# Antibody variants against ribonuclease VapC

The surface of ribonuclease VapC that this antibody Fv covers is built from helices and neighboring loops. It offers small aliphatic side chains, aromatic rings, a glutamate and a stretch rich in basic residues. Every structure and binding outcome here is computed rather than measured.

Target sequence: MVDTSVLIDPPPEAAMPEEASVAAITLAELVAGVHATRDPNERAARQDRLHRVQATLEALPFDAEAARAYGRVFAAITGAGRKARGKRAIDLLIAATALSVGLPLYTRNIDDFSGLEGVVDIVEVRA

Starting design: VH: QITLKESGPTLVKPTQTLTLTCTFSGFSLSDYRVSDSWIRQPPGKALEWLASILLNIINSYNPSLKSRLTVTKDTSKNQVVLTMTNMDPVDTATYYCARGKIEDFQYWGQGTLVTVSS VL: DIQMTQSPSSLSTSVGDRVTITCRASQDINYQLAWYQQKPGKAPKLLIYDADKLQSGVASRFSGSGSGTDFTFTISSLQPEDVATYFCQQGNILSPTFGQGTKLEIK

Predicted complex (target, then binder):
Amino acid sequence: MVDTSVLIDPPPEAAMPEEASVAAITLAELVAGVHATRDPNERAARQDRLHRVQATLEALPFDAEAARAYGRVFAAITGAGRKARGKRAIDLLIAATALSVGLPLYTRNIDDFSGLEGVVDIVEVRA
Amino acid sequence: QITLKESGPTLVKPTQTLTLTCTFSGFSLSDYRVSDSWIRQPPGKALEWLASILLNIINSYNPSLKSRLTVTKDTSKNQVVLTMTNMDPVDTATYYCARGKIEDFQYWGQGTLVTVSS
Amino acid sequence: DIQMTQSPSSLSTSVGDRVTITCRASQDINYQLAWYQQKPGKAPKLLIYDADKLQSGVASRFSGSGSGTDFTFTISSLQPEDVATYFCQQGNILSPTFGQGTKLEIK
Repeated sequence: MVDTSVLIDPPPEAAMPEEASVAAITLAELVAGVHATRDPNERAARQDRLHRVQATLEALPFDAEAARAYGRVFAAITGAGRKARGKRAIDLLIAATALSVGLPLYTRNIDDFSGLEGVVDIVEVRA
Repeated sequence: QITLKESGPTLVKPTQTLTLTCTFSGFSLSDYRVSDSWIRQPPGKALEWLASILLNIINSYNPSLKSRLTVTKDTSKNQVVLTMTNMDPVDTATYYCARGKIEDFQYWGQGTLVTVSS
Repeated sequence: DIQMTQSPSSLSTSVGDRVTITCRASQDINYQLAWYQQKPGKAPKLLIYDADKLQSGVASRFSGSGSGTDFTFTISSLQPEDVATYFCQQGNILSPTFGQGTKLEIK
């Protein structure tokens, strides 16, 4: 499963998993990003990206299993003395989705998931 | 500053469908990381959560009422709408809309009392 | 559903006293607990989130503690304006539930 950071700045095709999926929550972030800019050219570029993601990646729902997995993710973050609210709450919901289906989470921002190293398989994208 | 206001009928007859609208106004238009919810309180009783829209895409419903509830959101109008079918006198309560950051309810409307009687 | 049980159901005490209200969850909810104040005829007001975090603009005499199943809400020194009903709420993002409330009065 890939997060927003990978979708915005994708690596070369060889560094991507052969079949990639995306959390439904990440789609919500992309939709919000289209409406967050006032620049018509940037809005069009973000809308094109959203269309490509929807056409090519499987969207994984945030269901009851993901909500149960969120409790484990929440416990791990708070047990490590980190905050689980604000901007980080969205990242934790994405991590919980990955945990619930047993998939690794690909990200460029591995520090955003610090504290989850024993709970979710976090794969850093460097290319 | 965000403000919320509930609107709709204050009196409905048993078996009728209740439709309540929550209208948002304020400066948090770009913050999509929210939960928008409906919560009711029967006179002198505890709060009861009814329904939420999380991140504009995840609808959830109180399991005991799920067959009677629909929640929708129109972001162009800044409105969240609750529909509740087959109203009964036991559904008499003050109905609140609320907005929170995922797990809690930070902003509340003033509430609207809905009376169900023949 | 996660049941939330508050204790006591009502409390009468004096200005300046320390007030303690407890909330117990029917299963482990980690730190996913909020506390609200509700005055008659008014909507609830969020005081404490994530069990022990003070909401912005809330007086520092209010505090929360606990994790797992047992939670405590404290007013360090009761003020006249604190007369209200207090509720806990567990923060399951798909099925939140509320405690039955604690009515606080001044002697």

Numbering is sequential along each chain, not by an antibody scheme. Binder residues are marked VH or VL, and unmarked residues belong to VapC. Each variant is built on and compared with the working design, the best one so far.

## VH R33F and VH E103Y

Is the variant with VH R33F and VH E103Y worse at binding than the starting design?

No, their predicted binding is comparable, so neither mutation is kept. In a shifted pose, VH Phe33 retains the arginine's contact with Ile90 and adds Glu29 and Ala32. VH Glu103 hydrogen-bonds to Tyr70 and touches Phe74, whereas the tyrosine lies against Arg85, Gly86 and Ala89, bonding to the Ala89 backbone. Gains and losses may cancel.

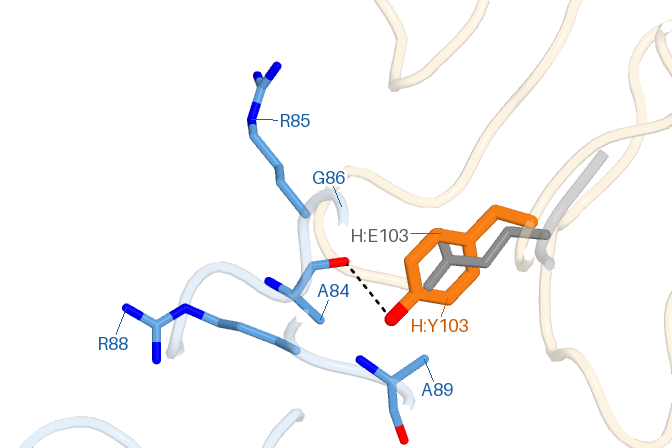
VH E103Y near Arg85, Gly86 and Ala89, with the old binder overlaid on the new pose, the old side chain gray, the new orange and target residues blue. These views use one predicted model apiece and draw its polar contacts as dashes; a bond that most other predictions lack is treated as absent in the text.

## VH E103M and VL I93L

Can the variant with VH E103M and VL I93L out-bind the working design?

No, it is predicted to fall short. Beforehand, VH Glu103 meets Tyr70 and Phe74, and VL Ile93 rests on Phe62. Methionine cannot reproduce the glutamate's hydrogen bond to Tyr70, which may matter, but the variant cannot be placed reliably.

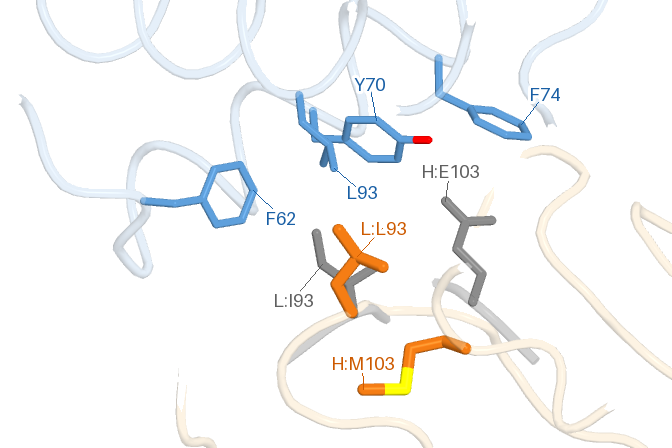
VL I93L and VH E103M, superimposed on the earlier pose beside Phe62, Tyr70 and Phe74.

## VH Y32F and VH I102L

Which binds more strongly, the variant with VH Y32F and VH I102L or the working design?

The variant is predicted to be far stronger, and it becomes the working design. Without the hydroxyl, VH Phe32 keeps Glu29 and Ala32 and also reaches Ala28. VH Leu102 settles against Ile90, which the isoleucine only grazes.

The pose shifts, bringing VL Ile93 onto Leu93 and VL Leu94 onto Tyr70, while VH Glu103 loses its bond to Tyr70 and VH Asp104 its salt bridge to Arg85. Better nonpolar fit plausibly outweighs these polar losses, though neither mutation can be credited alone.

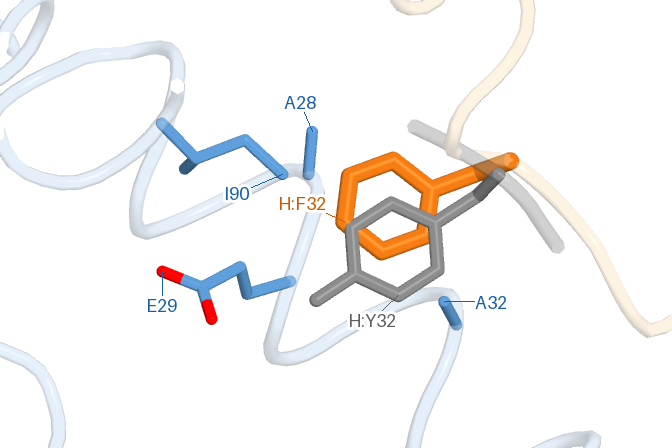
VH Y32F among Ala28, Glu29, Ala32 and Ile90.

## VH R33D and VL Y31E

Do VH R33D and VL Y31E make binding worse?

Yes, far worse in the prediction. VH Arg33 now forms a salt bridge with Glu29 and touches Ile90; aspartate gives up both and meets Gly86 in an altered pose. VL Tyr31 only brushes Lys83, and its replacement skims Phe74, Ala75 and Thr78. Reversing the charge that faces Glu29 is a likely cost.

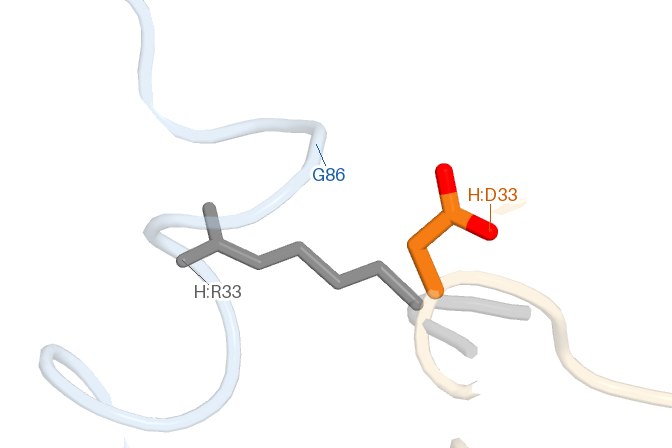
VH R33D near Gly86, with the old binder overlaid on the new pose.

## VL Y31R and VL N92D

Can VL Y31R with VL N92D beat the working design?

No, its computed binding falls far short. VL Tyr31 and VL Asn92 make only glancing contact with Lys83 and Tyr70, respectively, and the charged replacements yield no dependable pose. Such light contacts do not explain the large drop.

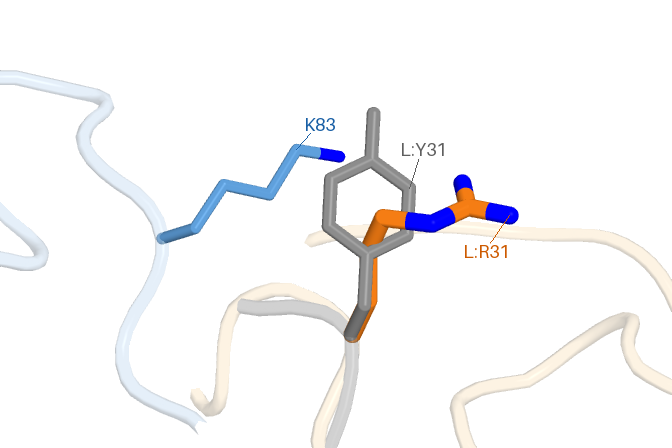
VL Y31R, superimposed on the earlier pose near Lys83.

## VL N30T and VL Y31Q

How does VL N30T with VL Y31Q rank against the working design?

The working design is expected to bind more strongly. VL Asn30 hydrogen-bonds to the Arg82 backbone, whereas threonine leans on Ala75. VL Gln31 grazes Phe74 and Thr78 in place of Lys83. The binder moves, gaining salt bridges to Arg85 but parting VH Arg33 from Glu29 and VH Leu102 from Ile90, apparently a poor exchange.

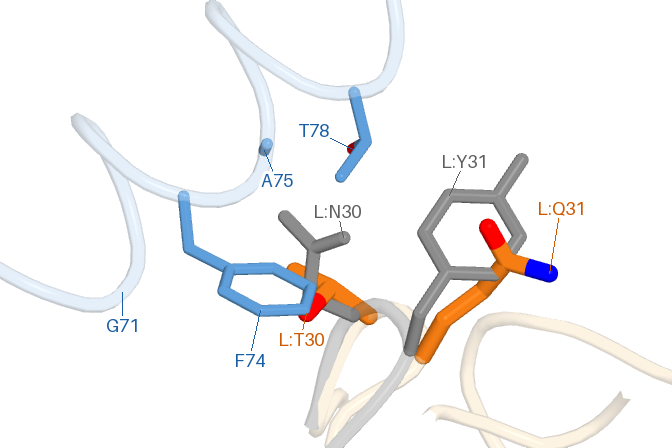
VL N30T and VL Y31Q near Phe74, Ala75 and Thr78, with the old binder overlaid on the new pose.

## VH I58P

Is the VH I58P variant a weaker binder than the working design?

Yes, it is predicted to be far weaker. VH Ile58 lies against Ile25 and Phe62, a hydrophobic patch suited to its branched side chain. Proline has less reach and constrains the backbone, so it may spoil both that fit and the shape of CDR-H2. Its own contacts remain uncertain.

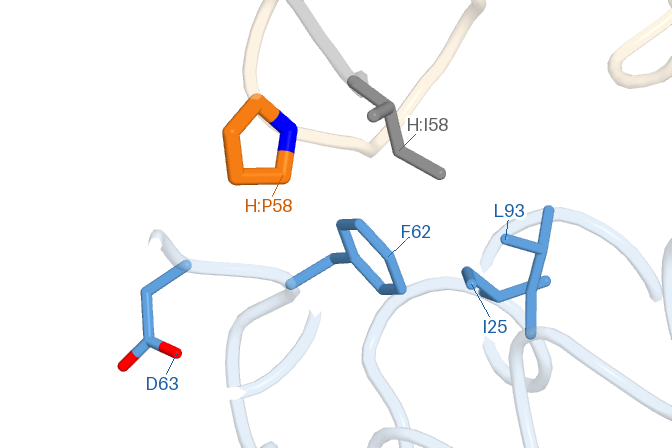
VH I58P, superimposed on the earlier pose beside Ile25 and Phe62.

## VH L55Q and VH L102R

Can the variant with VH L55Q and VH L102R bind more tightly than the working design?

No, the prediction puts it far behind. VH Leu55 covers Ile25 and Ile90, and VH Leu102 also meets Ile90. No trustworthy pose emerges, but burying an amide and a charge against these nonpolar side chains is probably costly.

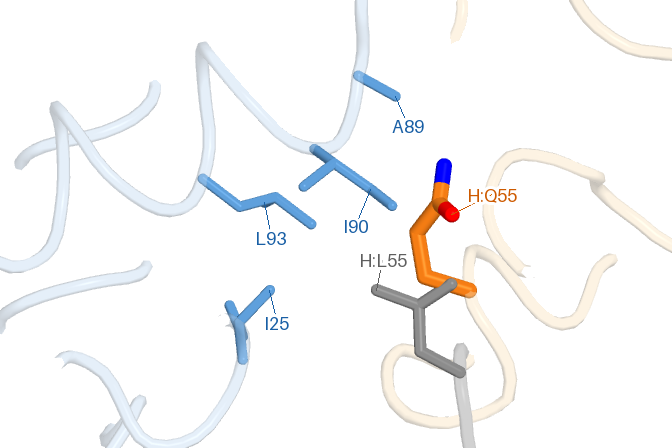
VH L55Q with Ile25, Ala89, Ile90 and Leu93.

## VH F32N and VL N30D

Which is stronger, the working design or its variant with VH F32N and VL N30D?

The working design, by a wide predicted margin. Asparagine removes the VH Phe32 ring that spans Ala28, Glu29 and Ala32. Aspartate adds a charge where VL Asn30 bonds to the Arg82 backbone. Either could hurt, and the variant's placement is too uncertain to say more.

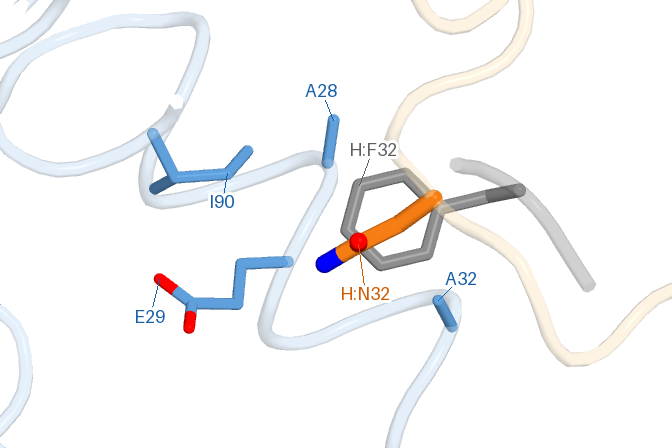
VH F32N beside Ala28, Glu29, Ala32 and Ile90.

## VH I58L and VH E103Y

Does binding suffer with VH I58L and VH E103Y?

Yes, modelled binding is far worse, and the new contacts are unresolved. VH Ile58 sits on Ile25 and Phe62, while VH Glu103 touches Arg85 and bonds to the Gly86 backbone. Tyrosine at VH 103 was part of an earlier tie, so leucine's different branching may contribute, but that tie involved a different background.

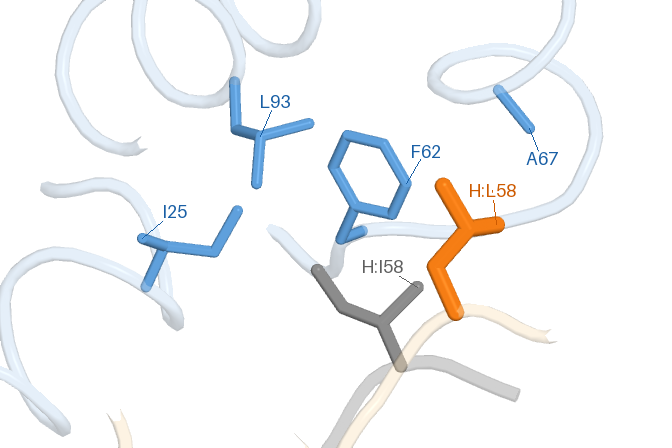
VH I58L with Ile25, Phe62, Ala67 and Leu93.

## VH L55Y and VH E103W

Can VH L55Y with VH E103W out-bind the working design?

No, it is computed to fall far short, with no reliable placement. Large rings replace VH Leu55, at Ile25 and Ile90, and VH Glu103, at Arg85 and Gly86. Crowding at either site is a possible cause.

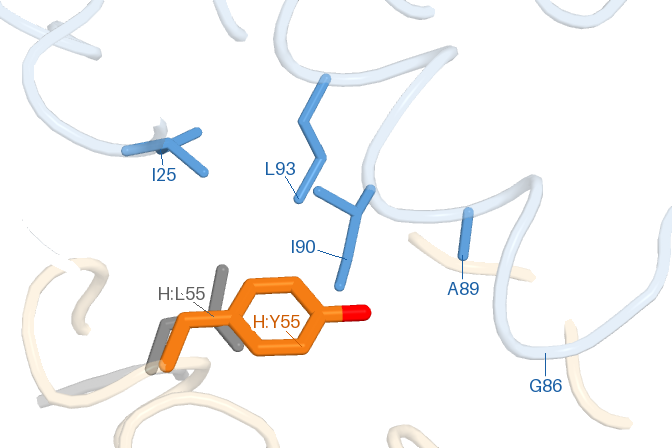
VH L55Y near Ile25, Gly86, Ala89 and Ile90.

## VL I29L and VL N30Y

Where does VL I29L with VL N30Y stand against the working design?

Below it in predicted binding. VL Ile29 brushes Phe74, while leucine finds no lasting contact. VL Tyr30 trades the asparagine's bond to the Arg82 backbone for contact with Gly71, Arg72 and Ala75. As the pose shifts, VH Phe32 and VH Arg33 both lose Glu29, which may account for the decline.

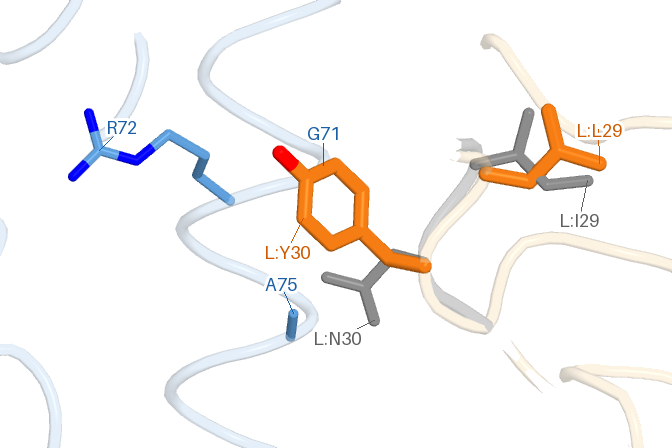
VL N30Y and VL I29L near Gly71, Arg72 and Ala75, with the old binder overlaid on the new pose.

## VH E103L

Is the VH E103L variant worse at binding than the working design?

Yes, it is predicted to be worse. Leucine keeps contact with Arg85 and adds Tyr70, but loses the glutamate's hydrogen bond to the Gly86 backbone. The binder shifts, and although VH Asp104 pairs with Arg85, VH Arg33 loses Glu29 and VH Leu102 loses Ile90. A hydrogen-bonding side chain here seems to help hold the pose.

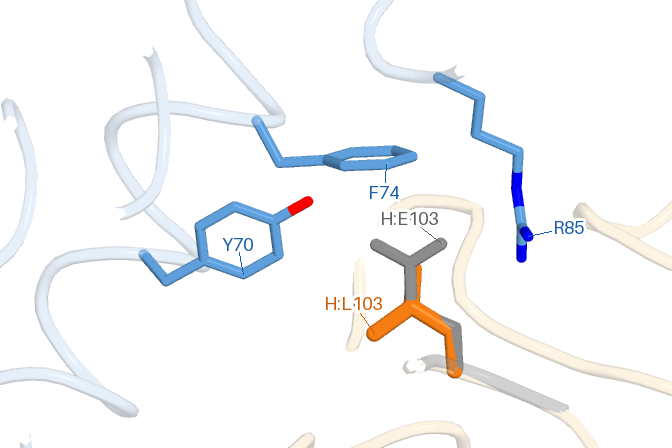
VH E103L near Tyr70, Phe74 and Arg85, with the old binder overlaid on the new pose.

## VH S60V

Can the VH S60V variant out-bind the working design?

Yes, the prediction says it can, and the mutation is carried forward. Neither serine nor valine at this CDR-H2 position touches VapC consistently. Elsewhere, VL Ile2 and VL Asn92 gain contact with Phe74, and VL Ile93 with Tyr70. The effect is presumably indirect; the contacts do not show how it arises.

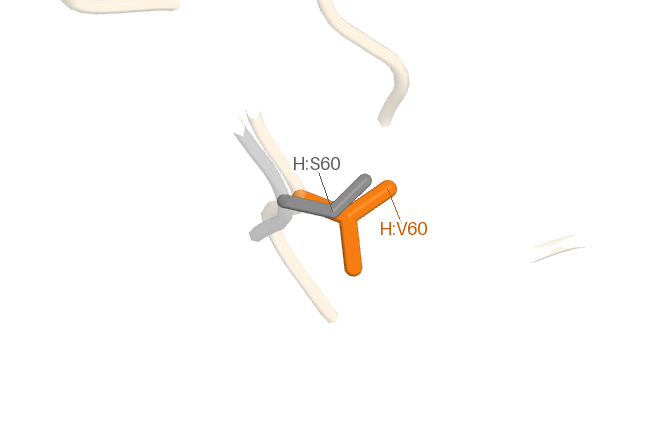
VH S60V, with no target residue close enough to draw.

## VL N30G and VL I93P

Which binds more strongly, the variant with VL N30G and VL I93P or the updated working design?

The variant is predicted to be stronger, and both mutations are kept. At this stage VL Asn30 touches Thr78 and bonds to the Gly81 backbone; glycine merely grazes Thr78. VL Pro93 retains Tyr70 but gives up the isoleucine's contacts with Ala89 and Leu93.

Meanwhile, new hydrogen bonds join VH Glu103 to the Ala89 backbone and the VL Asp28 backbone to Thr78. Glycine and proline may reshape their loops favorably, though their contributions cannot be separated.

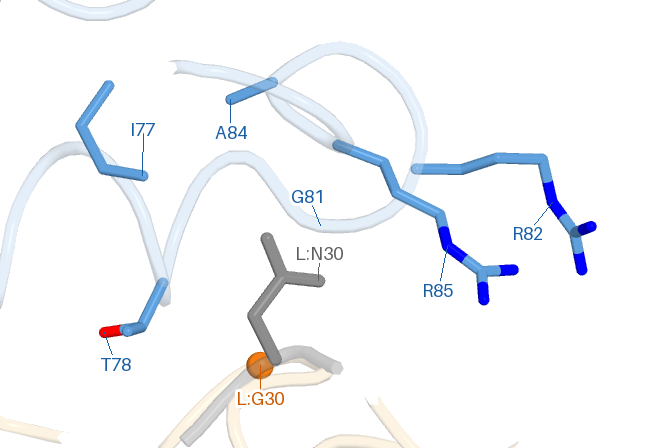
VL N30G near Thr78, Gly81, Arg82 and Arg85.

## VH R33K and VL P93T

Do VH R33K and VL P93T weaken the working design?

Yes, predicted binding is far worse. VH Arg33 pairs with Glu29 despite the nearby positive charge of Arg88. Lysine loses that salt bridge and only skims Ile90, suggesting that arginine's reach and shape matter beyond its charge. VL Thr93 also loses the proline's contact with Tyr70, so the cost may be shared.

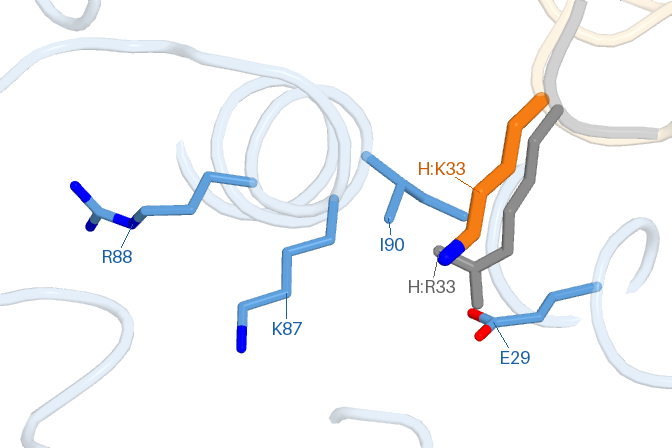
VH R33K with Glu29, Lys87, Arg88 and Ile90.

## VL D50Y and VL L94I

Can VL D50Y with VL L94I improve on the working design?

No, its modelled binding is weaker. VL Asp50 holds Arg85 through a salt bridge and a backbone hydrogen bond; tyrosine rests against Arg85 and moves the backbone bond to Arg82. VL Ile94 meets Phe62, Ala67 and Tyr70 just as leucine does. VH Arg33 also loses Glu29, making lost charge pairing the likelier explanation.

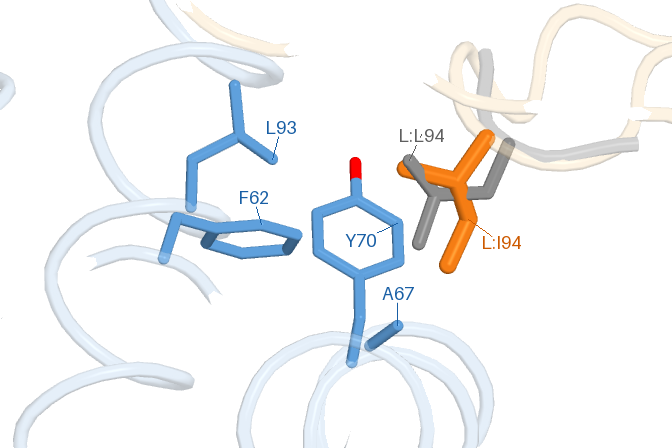
VL L94I beside Phe62, Ala67, Tyr70 and Leu93.

## What does VapC want from a binder?

The best design in this series carries VH Y32F, VH S60V, VH I102L, VL N30G and VL I93P, and is predicted to bind far better than the start.

Its sequence: VH: QITLKESGPTLVKPTQTLTLTCTFSGFSLSDFRVSDSWIRQPPGKALEWLASILLNIINVYNPSLKSRLTVTKDTSKNQVVLTMTNMDPVDTATYYCARGKLEDFQYWGQGTLVTVSS VL: DIQMTQSPSSLSTSVGDRVTITCRASQDIGYQLAWYQQKPGKAPKLLIYDADKLQSGVASRFSGSGSGTDFTFTISSLQPEDVATYFCQQGNPLSPTFGQGTKLEIK

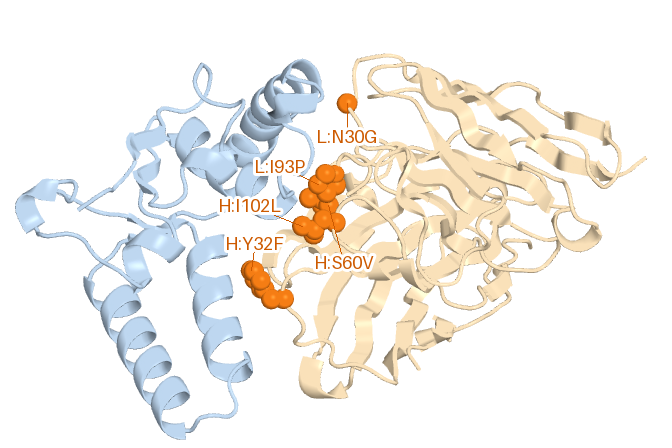
The whole final complex, with VapC pale blue, the binder pale orange and side chains that differ from the start as orange spheres.

The predictions favor a nonpolar core in this confidently modelled interface. VH Phe32 lays a ring across Ala28, Glu29, Ala32 and Ile90. Aliphatic VH Leu55, VH Ile57 and VH Ile58 gather around Ile25, and VH Leu102 meets Ala89. VL Pro93 and VL Leu94 cover Tyr70, while VL Gln32 and VL Asn92 rest against Phe74.

They also favor specific polar partners: arginine at VH 33 for Glu29, a hydrogen-bonding side chain such as VH Glu103 for the backbone around Ala89, and acidic VL Asp50 and VL Asp52 for Arg85. Valine at VH 60 and glycine at VL 30, the latter tested only alongside VL Pro93, appear to help indirectly.

The predictions argue against proline at VH 58 and leucine at VH 103, each tested alone. Less certainly, because the mutations come in pairs, they discourage polar or bulkier replacements in the aliphatic core, removal of the ring at VH 32, and changes that break the salt bridges from VH Arg33 and VL Asp50.